Student: The target is the head-tail adaptor protein from Blautia: MKWEECSLIRKEKVGEDMLGNAEYSDFRVKDCPGRFTPWANEEVHLEGRDITQNQRKLLLRLPFSDFPTCEKVRIAGLNYEIKRIIDLSPRFVLLHVKAYKGEQINE

The starting minibinder is: QRFSADDVDFENFPFGDEEDAIDFLMIVFGGYHRLLARALRFYEDNYARMDSPAERRAFVERLLRRVERQQ

In silico complex, binder last:
């Protein structure tokens, strides 16, 4: 699988509706190359079967010092929720990501 | 827990491109995040000098031994 452009997305409050409820918008705050990567067999043991079956590893070519506050990542036209951030300094960040319910990679 | 390069089988892995080598490192070092970071850095510093599967495999073999010594 080749490196693809990823967008890191921050959810920010942009106002309130007529009832005083907060309104949020998604902002693309950083772009970087990224790719999905395999789980190792030993990671299934260490991280638990539920995580490895429901989440994916996404490797970013991005220094951790440049990694912004963000809640989502977009790759290959789909948005993923960021569940874990692993610092692989100096050149990489590793994410565990989960597809949103109803979003499919092969739609 | 200590990584051992002697437990790694890479003779059947393709090493056809950079992505194959990175996938191999993810499989080998997946639960060893500090070692994974070192391995990825070392590979990325040198990958441009490798243009064939045989060169990538040989480099990764040396890399595994180096990372093992440094742990």
């Amino acid at each position: 699988m080749k490196w693809e452009e990823c967008s890191l997305i921050r959810k920010e409050k942009v106002g309130e509706d007529m009832l005083g409820n907060a309104e949020y918008s998604d902002f693309r705050v950083k772009d970087c190359p990224g790719r999905f990567t395999p789980w190792a067999n030993e990671e299934v043991h260490l991280e638990g079967r539920d995580i490895t079956q429901n989440q994916r590893k996404l490797l970013l070519r991005l220094p951790f010092s440049d990694f912004p506050t963000c809640e989502k990542v977009r790759i290959a036209g789909l948005n993923y929720e960021i569940k874990r951030i692993i610092d692989l300094s100096p050149r990489f960040v590793l994410l565990h990501v989960k597809a949103y319910k109803g979003e499919q990679i092969n739609e | 827990q200590r990584f051992s390069a002697d437990d790694v089988d890479f003779e059947n892995f393709p090493f056809g491109d950079e992505e194959d080598a990175i996938d191999f490192l993810m499989i080998v070092f997946g639960g060893y995040h500090r070692l994974l970071a070192r391995a990825l850095r070392f590979y990325e510093d040198n990958y441009a000098r490798m243009d064939s599967p045989a060169e990538r495999r040989a480099f990764v073999e040396r890399l595994l031994r180096r990372v093992e010594r440094q742990q």

All structures and binding changes here are a model's predictions rather than measurements.

How does D45->G in the binder stack up against the starting sequence?

Tutor: Behind it on predicted binding. D45, in the binder's second helix, forms a salt bridge with target R91, whereas glycine makes no lasting contact. Binder M26 picks up target P38, apparently too little to compensate.

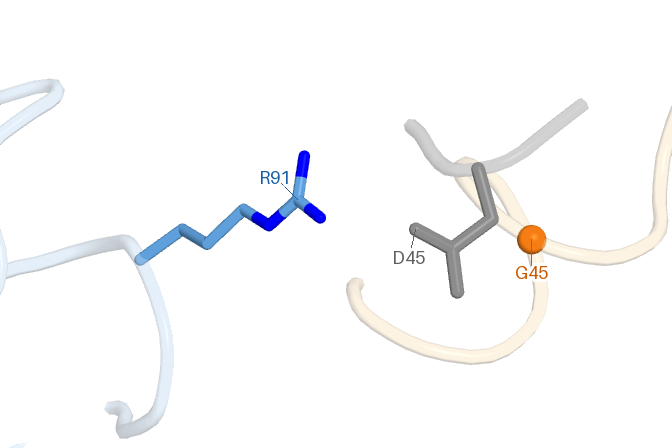
D45->G near target R91, with the old side chain gray, the new one orange and target residues blue. Only one of the repeated predictions is pictured each time, with dashes for its possible hydrogen bonds; the description keeps to bonds found in a majority of the models.

Student: In which direction does A37->W push binding?

Tutor: Sharply downward, in the prediction. A37, also in the second helix, rests against target L88. With tryptophan the model finds no reliable binding arrangement, probably because the ring overfills the space.

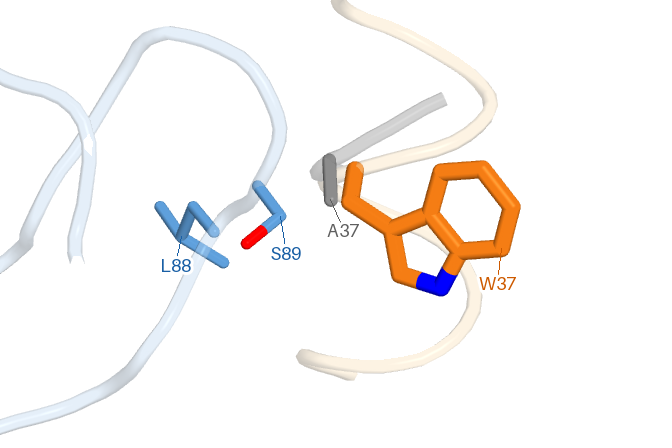
A37->W beside target L88 and S89.

Student: Does E19->D + E44->K make the association less stable?

Tutor: Yes, it is predicted to be much less stable, with no dependable placement. In the parent sequence, first-helix E19 lies against target M1, K2, W3 and R35, while second-helix E44 pairs with target R61 and touches F92. One substitution shortens a side chain and the other reverses a charge; either could be responsible.

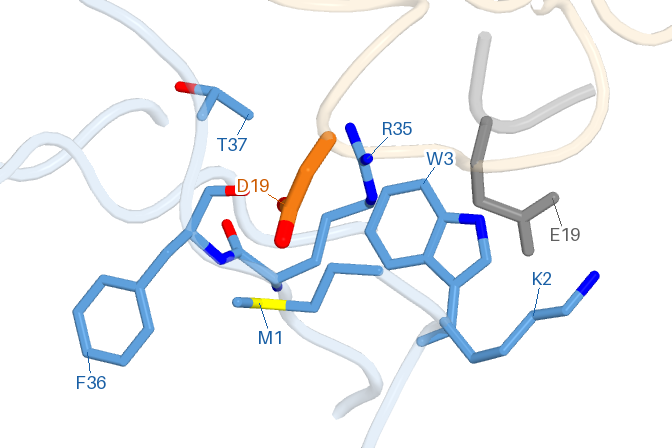
E19->D overlaid on the parent pose, near target M1, K2, W3 and R35.

Student: How does L40->R + D45->E compare with the parent sequence?

Tutor: It is predicted to fall far behind, without a settled position. L40, in the second helix, normally contacts target F92. Arginine brings positive charge to that hydrophobic spot, near target arginines. That looks unfavorable, though the acid facing target R91 changes too.

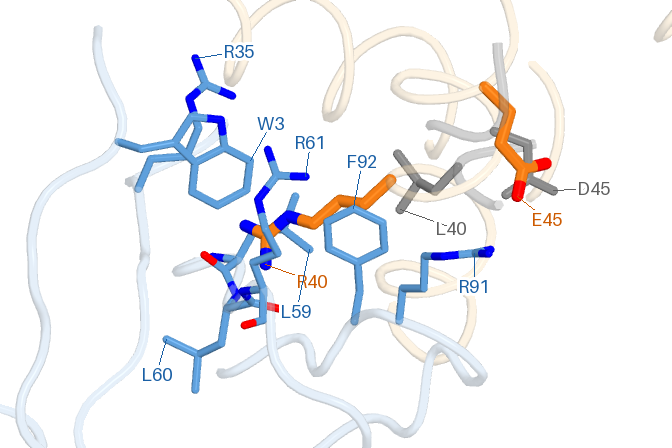
L40->R + D45->E overlaid on the parent pose, near target R61, R91 and F92.

Student: Which way does E44->K alone move binding?

Tutor: Steeply down, by the model's estimate, and the docking becomes uncertain. Lysine cannot replace the salt bridge to target R61 and probably repels it. This substitution could account for the earlier double's drop, leaving the effect of E19->D unknown.

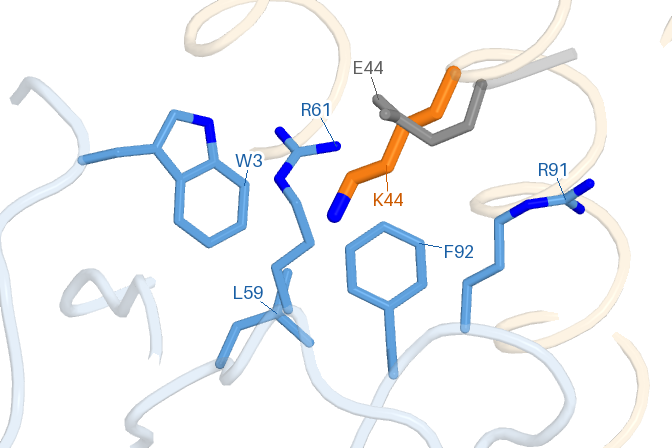
E44->K overlaid on the parent pose, near target R61 and F92.

Student: Does L40->M + D45->E destabilize the complex?

Tutor: Yes, the modelled association is less stable. Methionine keeps leucine's contact with target F92, and binder M26 gains target P38, but E45 loses the salt bridge to target R91. That loss may explain it, although methionine could also fit less well.

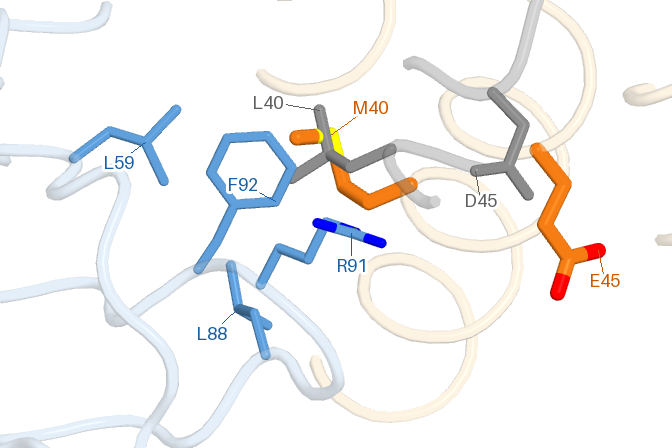
L40->M + D45->E near target R91 and F92.

Student: Where does L40->A + E44->Q stand against the parent sequence?

Tutor: Far behind in predicted binding, with no trustworthy arrangement. Both original residues touch target F92. Alanine offers it less hydrophobic surface, and glutamine lacks the charge that pairs with target R61. Their individual costs cannot be separated.

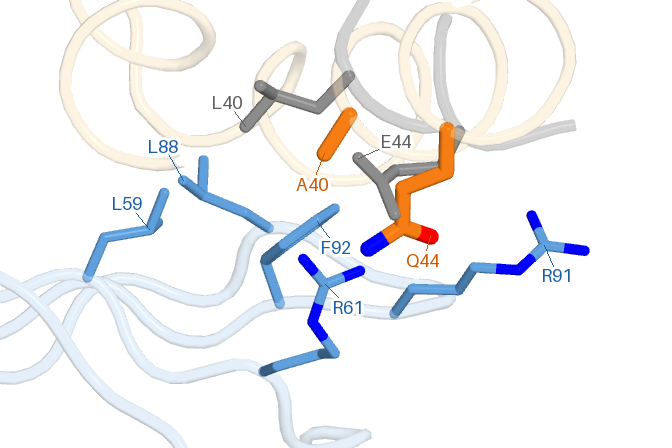
L40->A + E44->Q overlaid on the parent pose, near target R61 and F92.

Student: In which direction does R41->D + D45->E take binding?

Tutor: Upward, according to the prediction. Second-helix R41 rests on target P90. Aspartate keeps that contact and takes over the salt bridge to target R91, which E45 only grazes. Binder E18 also gains a hydrogen bond to target W3. Replacing a positive charge with a negative one beside R91 plausibly helps, though neither substitution appears alone. This design becomes the parent sequence.

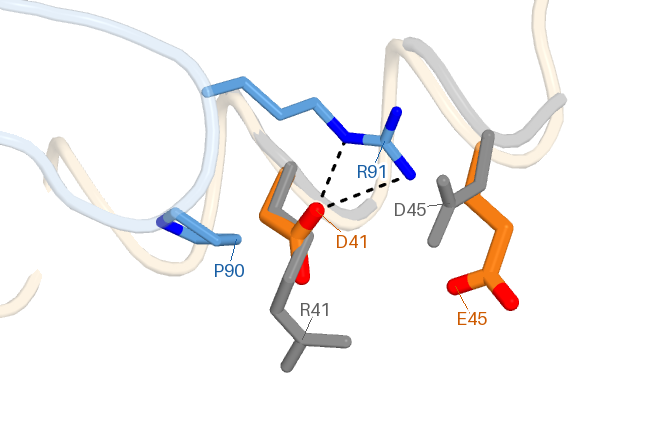
R41->D + D45->E beside target P90 and R91.

Student: Does E18->F loosen the association?

Tutor: Yes, it is expected to be less stable. First-helix E18 has that hydrogen bond to target W3 and a salt bridge with target R61. Phenylalanine can form neither and merely brushes both residues. Binder D17 and E19 also lose salt bridges to target K2, so this region seems to favor an acid over a hydrophobic ring.

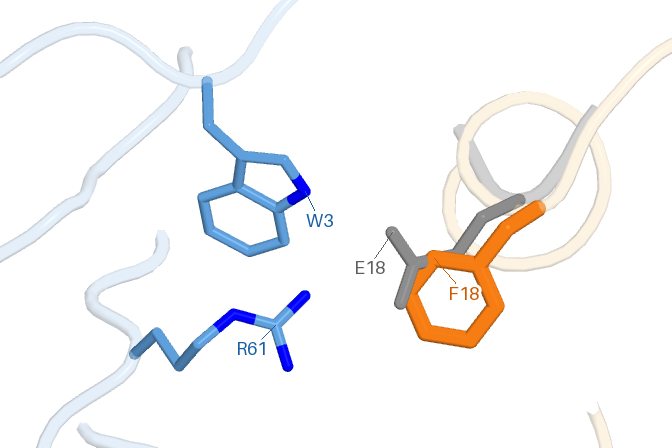
E18->F near target W3 and R61.

Student: How does M26->W measure up?

Tutor: Far below the parent sequence in predicted binding. M26, in the first helix, nestles against target T37 and L94. The tryptophan design has no convincing placement, suggesting that a broad, rigid ring cannot fit where flexible methionine does.

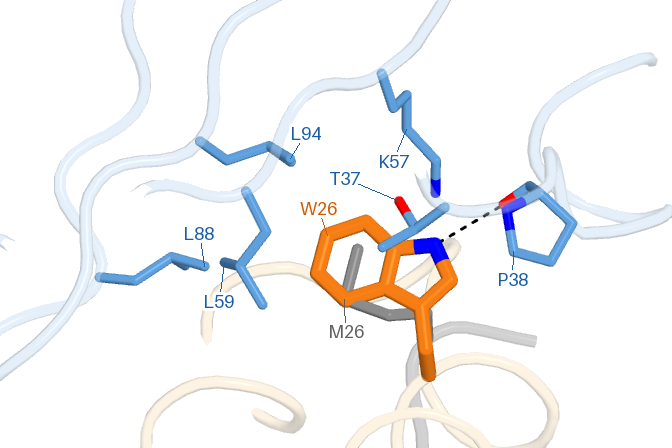
M26->W near target T37, L59 and L94.

Student: Which way does E19->Q + L40->Q shift binding?

Tutor: Strongly downward in the model, which cannot place the binder reliably. In this parent sequence, E19 touches target W3 and R35 and pairs with K2. Glutamine removes that charge, while at position 40 it presents a polar group to target F92. Either change could hurt.

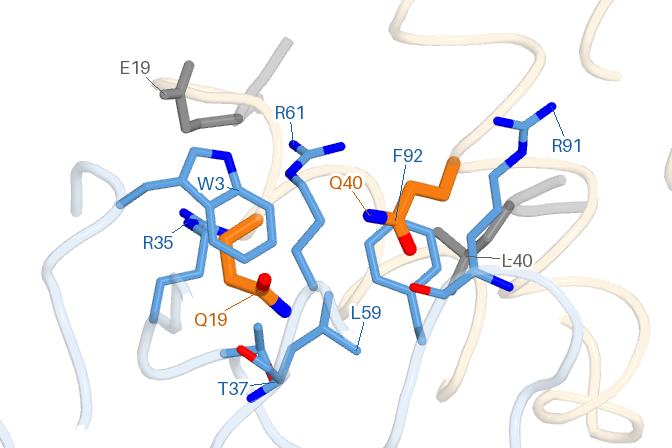
E19->Q + L40->Q overlaid on the parent pose, near target W3, R35 and F92.

Student: Is the complex less stable with G30->N + L36->Y?

Tutor: Yes, much less so in the prediction, and its geometry is uncertain. G30, in a binder loop, scarcely reaches target A40, E43 and K57, while second-helix L36 sits against target L88. Tyrosine might crowd L88, or asparagine might disturb the loop.

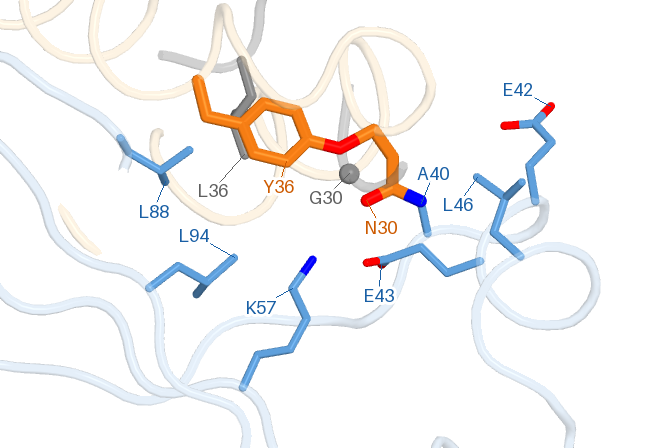
G30->N + L36->Y overlaid on the parent pose, near target A40, E43, K57 and L88.

Student: How does G30->D stack up against the parent sequence?

Tutor: Ahead of it on predicted binding. Where glycine makes only glancing contacts, aspartate leans on target A40 and forms a salt bridge with K57. These gains apparently outweigh the nearby negative charge of target E43 and the loss of binder E18's hydrogen bond to target W3. Since the loop accepts a side chain here, tyrosine looks the likelier problem in the previous design, though that is unproven. D30 joins the parent sequence.

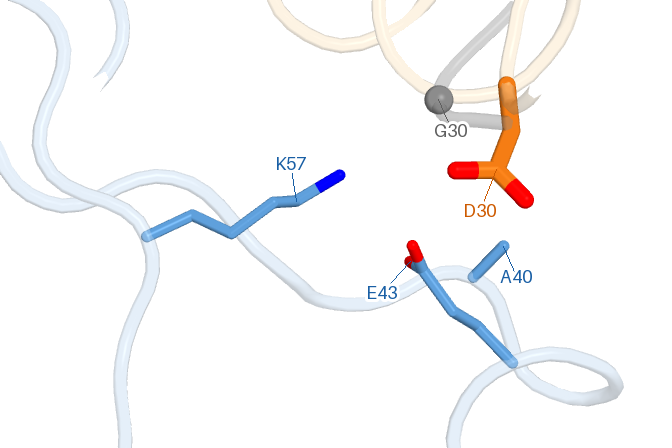
G30->D beside target A40, E43 and K57.

Student: In which direction does M26->K move binding?

Tutor: Far downward, as computed, with no reliable docking. M26 now contacts target T37, L59 and L94. Lysine is similarly long and flexible, but its charge is probably costly in this largely hydrophobic patch. Together with the tryptophan result, that suggests both shape and nonpolar character matter.

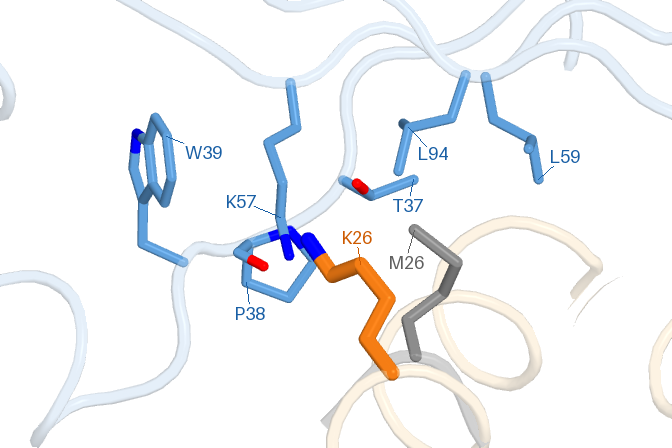
M26->K overlaid on the parent pose, near target T37, L59 and L94.

Student: Does A37->N + L40->W weaken the association?

Tutor: Yes, the predicted weakening is large, and no clear arrangement emerges. Asparagine puts a bigger, polar group where alanine meets target L88, and tryptophan adds bulk where leucine meets target F92. Crowding is plausible at either position.

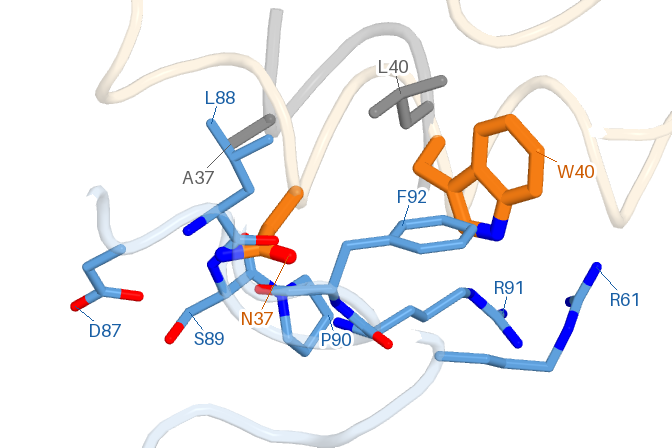
A37->N + L40->W overlaid on the parent pose, near target L88 and F92.

Student: How does D41->S + E45->R compare?

Tutor: It trails the parent sequence by a wide margin in predicted binding. D41 contacts target P90 and pairs with R91, whereas serine only skims P90. Position 45 goes from grazing R91 to having no persistent contact, and binder E44 loses its hold on R91 too. Removing both acids and adding a positive charge probably leaves that target arginine without a suitable partner.

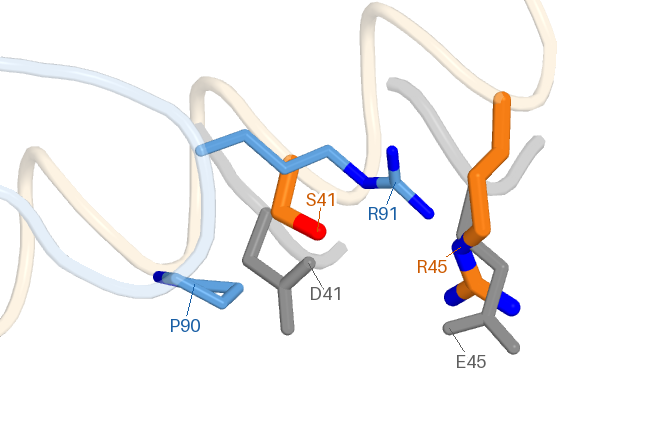
D41->S + E45->R near target P90 and R91.

Student: Which design is best overall?

Tutor: The one carrying G30->D + R41->D + D45->E. It is predicted to bind far better than the starting sequence, and the model is confident in its interface. Its sequence is: QRFSADDVDFENFPFGDEEDAIDFLMIVFDGYHRLLARALDFYEENYARMDSPAERRAFVERLLRRVERQQ

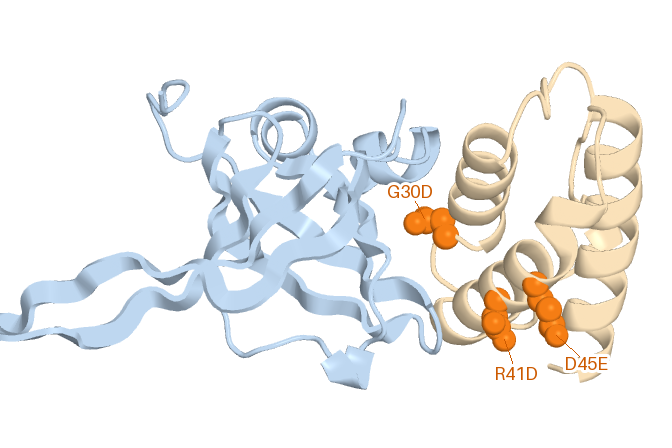
The final complex, with the target pale blue, the binder pale orange and side chains that differ from the start as orange spheres.

Student: What does this target want from a binder?

Tutor: The predictions favor acids facing its positive charges: binder E18 and E44 at target R61, D41 at R91, and D30 at K57. Binder D23 also pairs with target R35, although no design changes it.

Alongside these, they favor modestly sized nonpolar side chains: binder M26 against target T37, L59 and L94, L36 and A37 against L88, and L40 against F92. The evidence at positions 36 and 40 comes only from paired substitutions. Binder E19 on target W3 and R35, I27 on P38, and H33 on I86 complete the interface.

The predictions argue against large rings at binder positions 26 and 37, lysine at 26 or 44, trading away the acid at 18, and leaving target R91 without an acidic partner.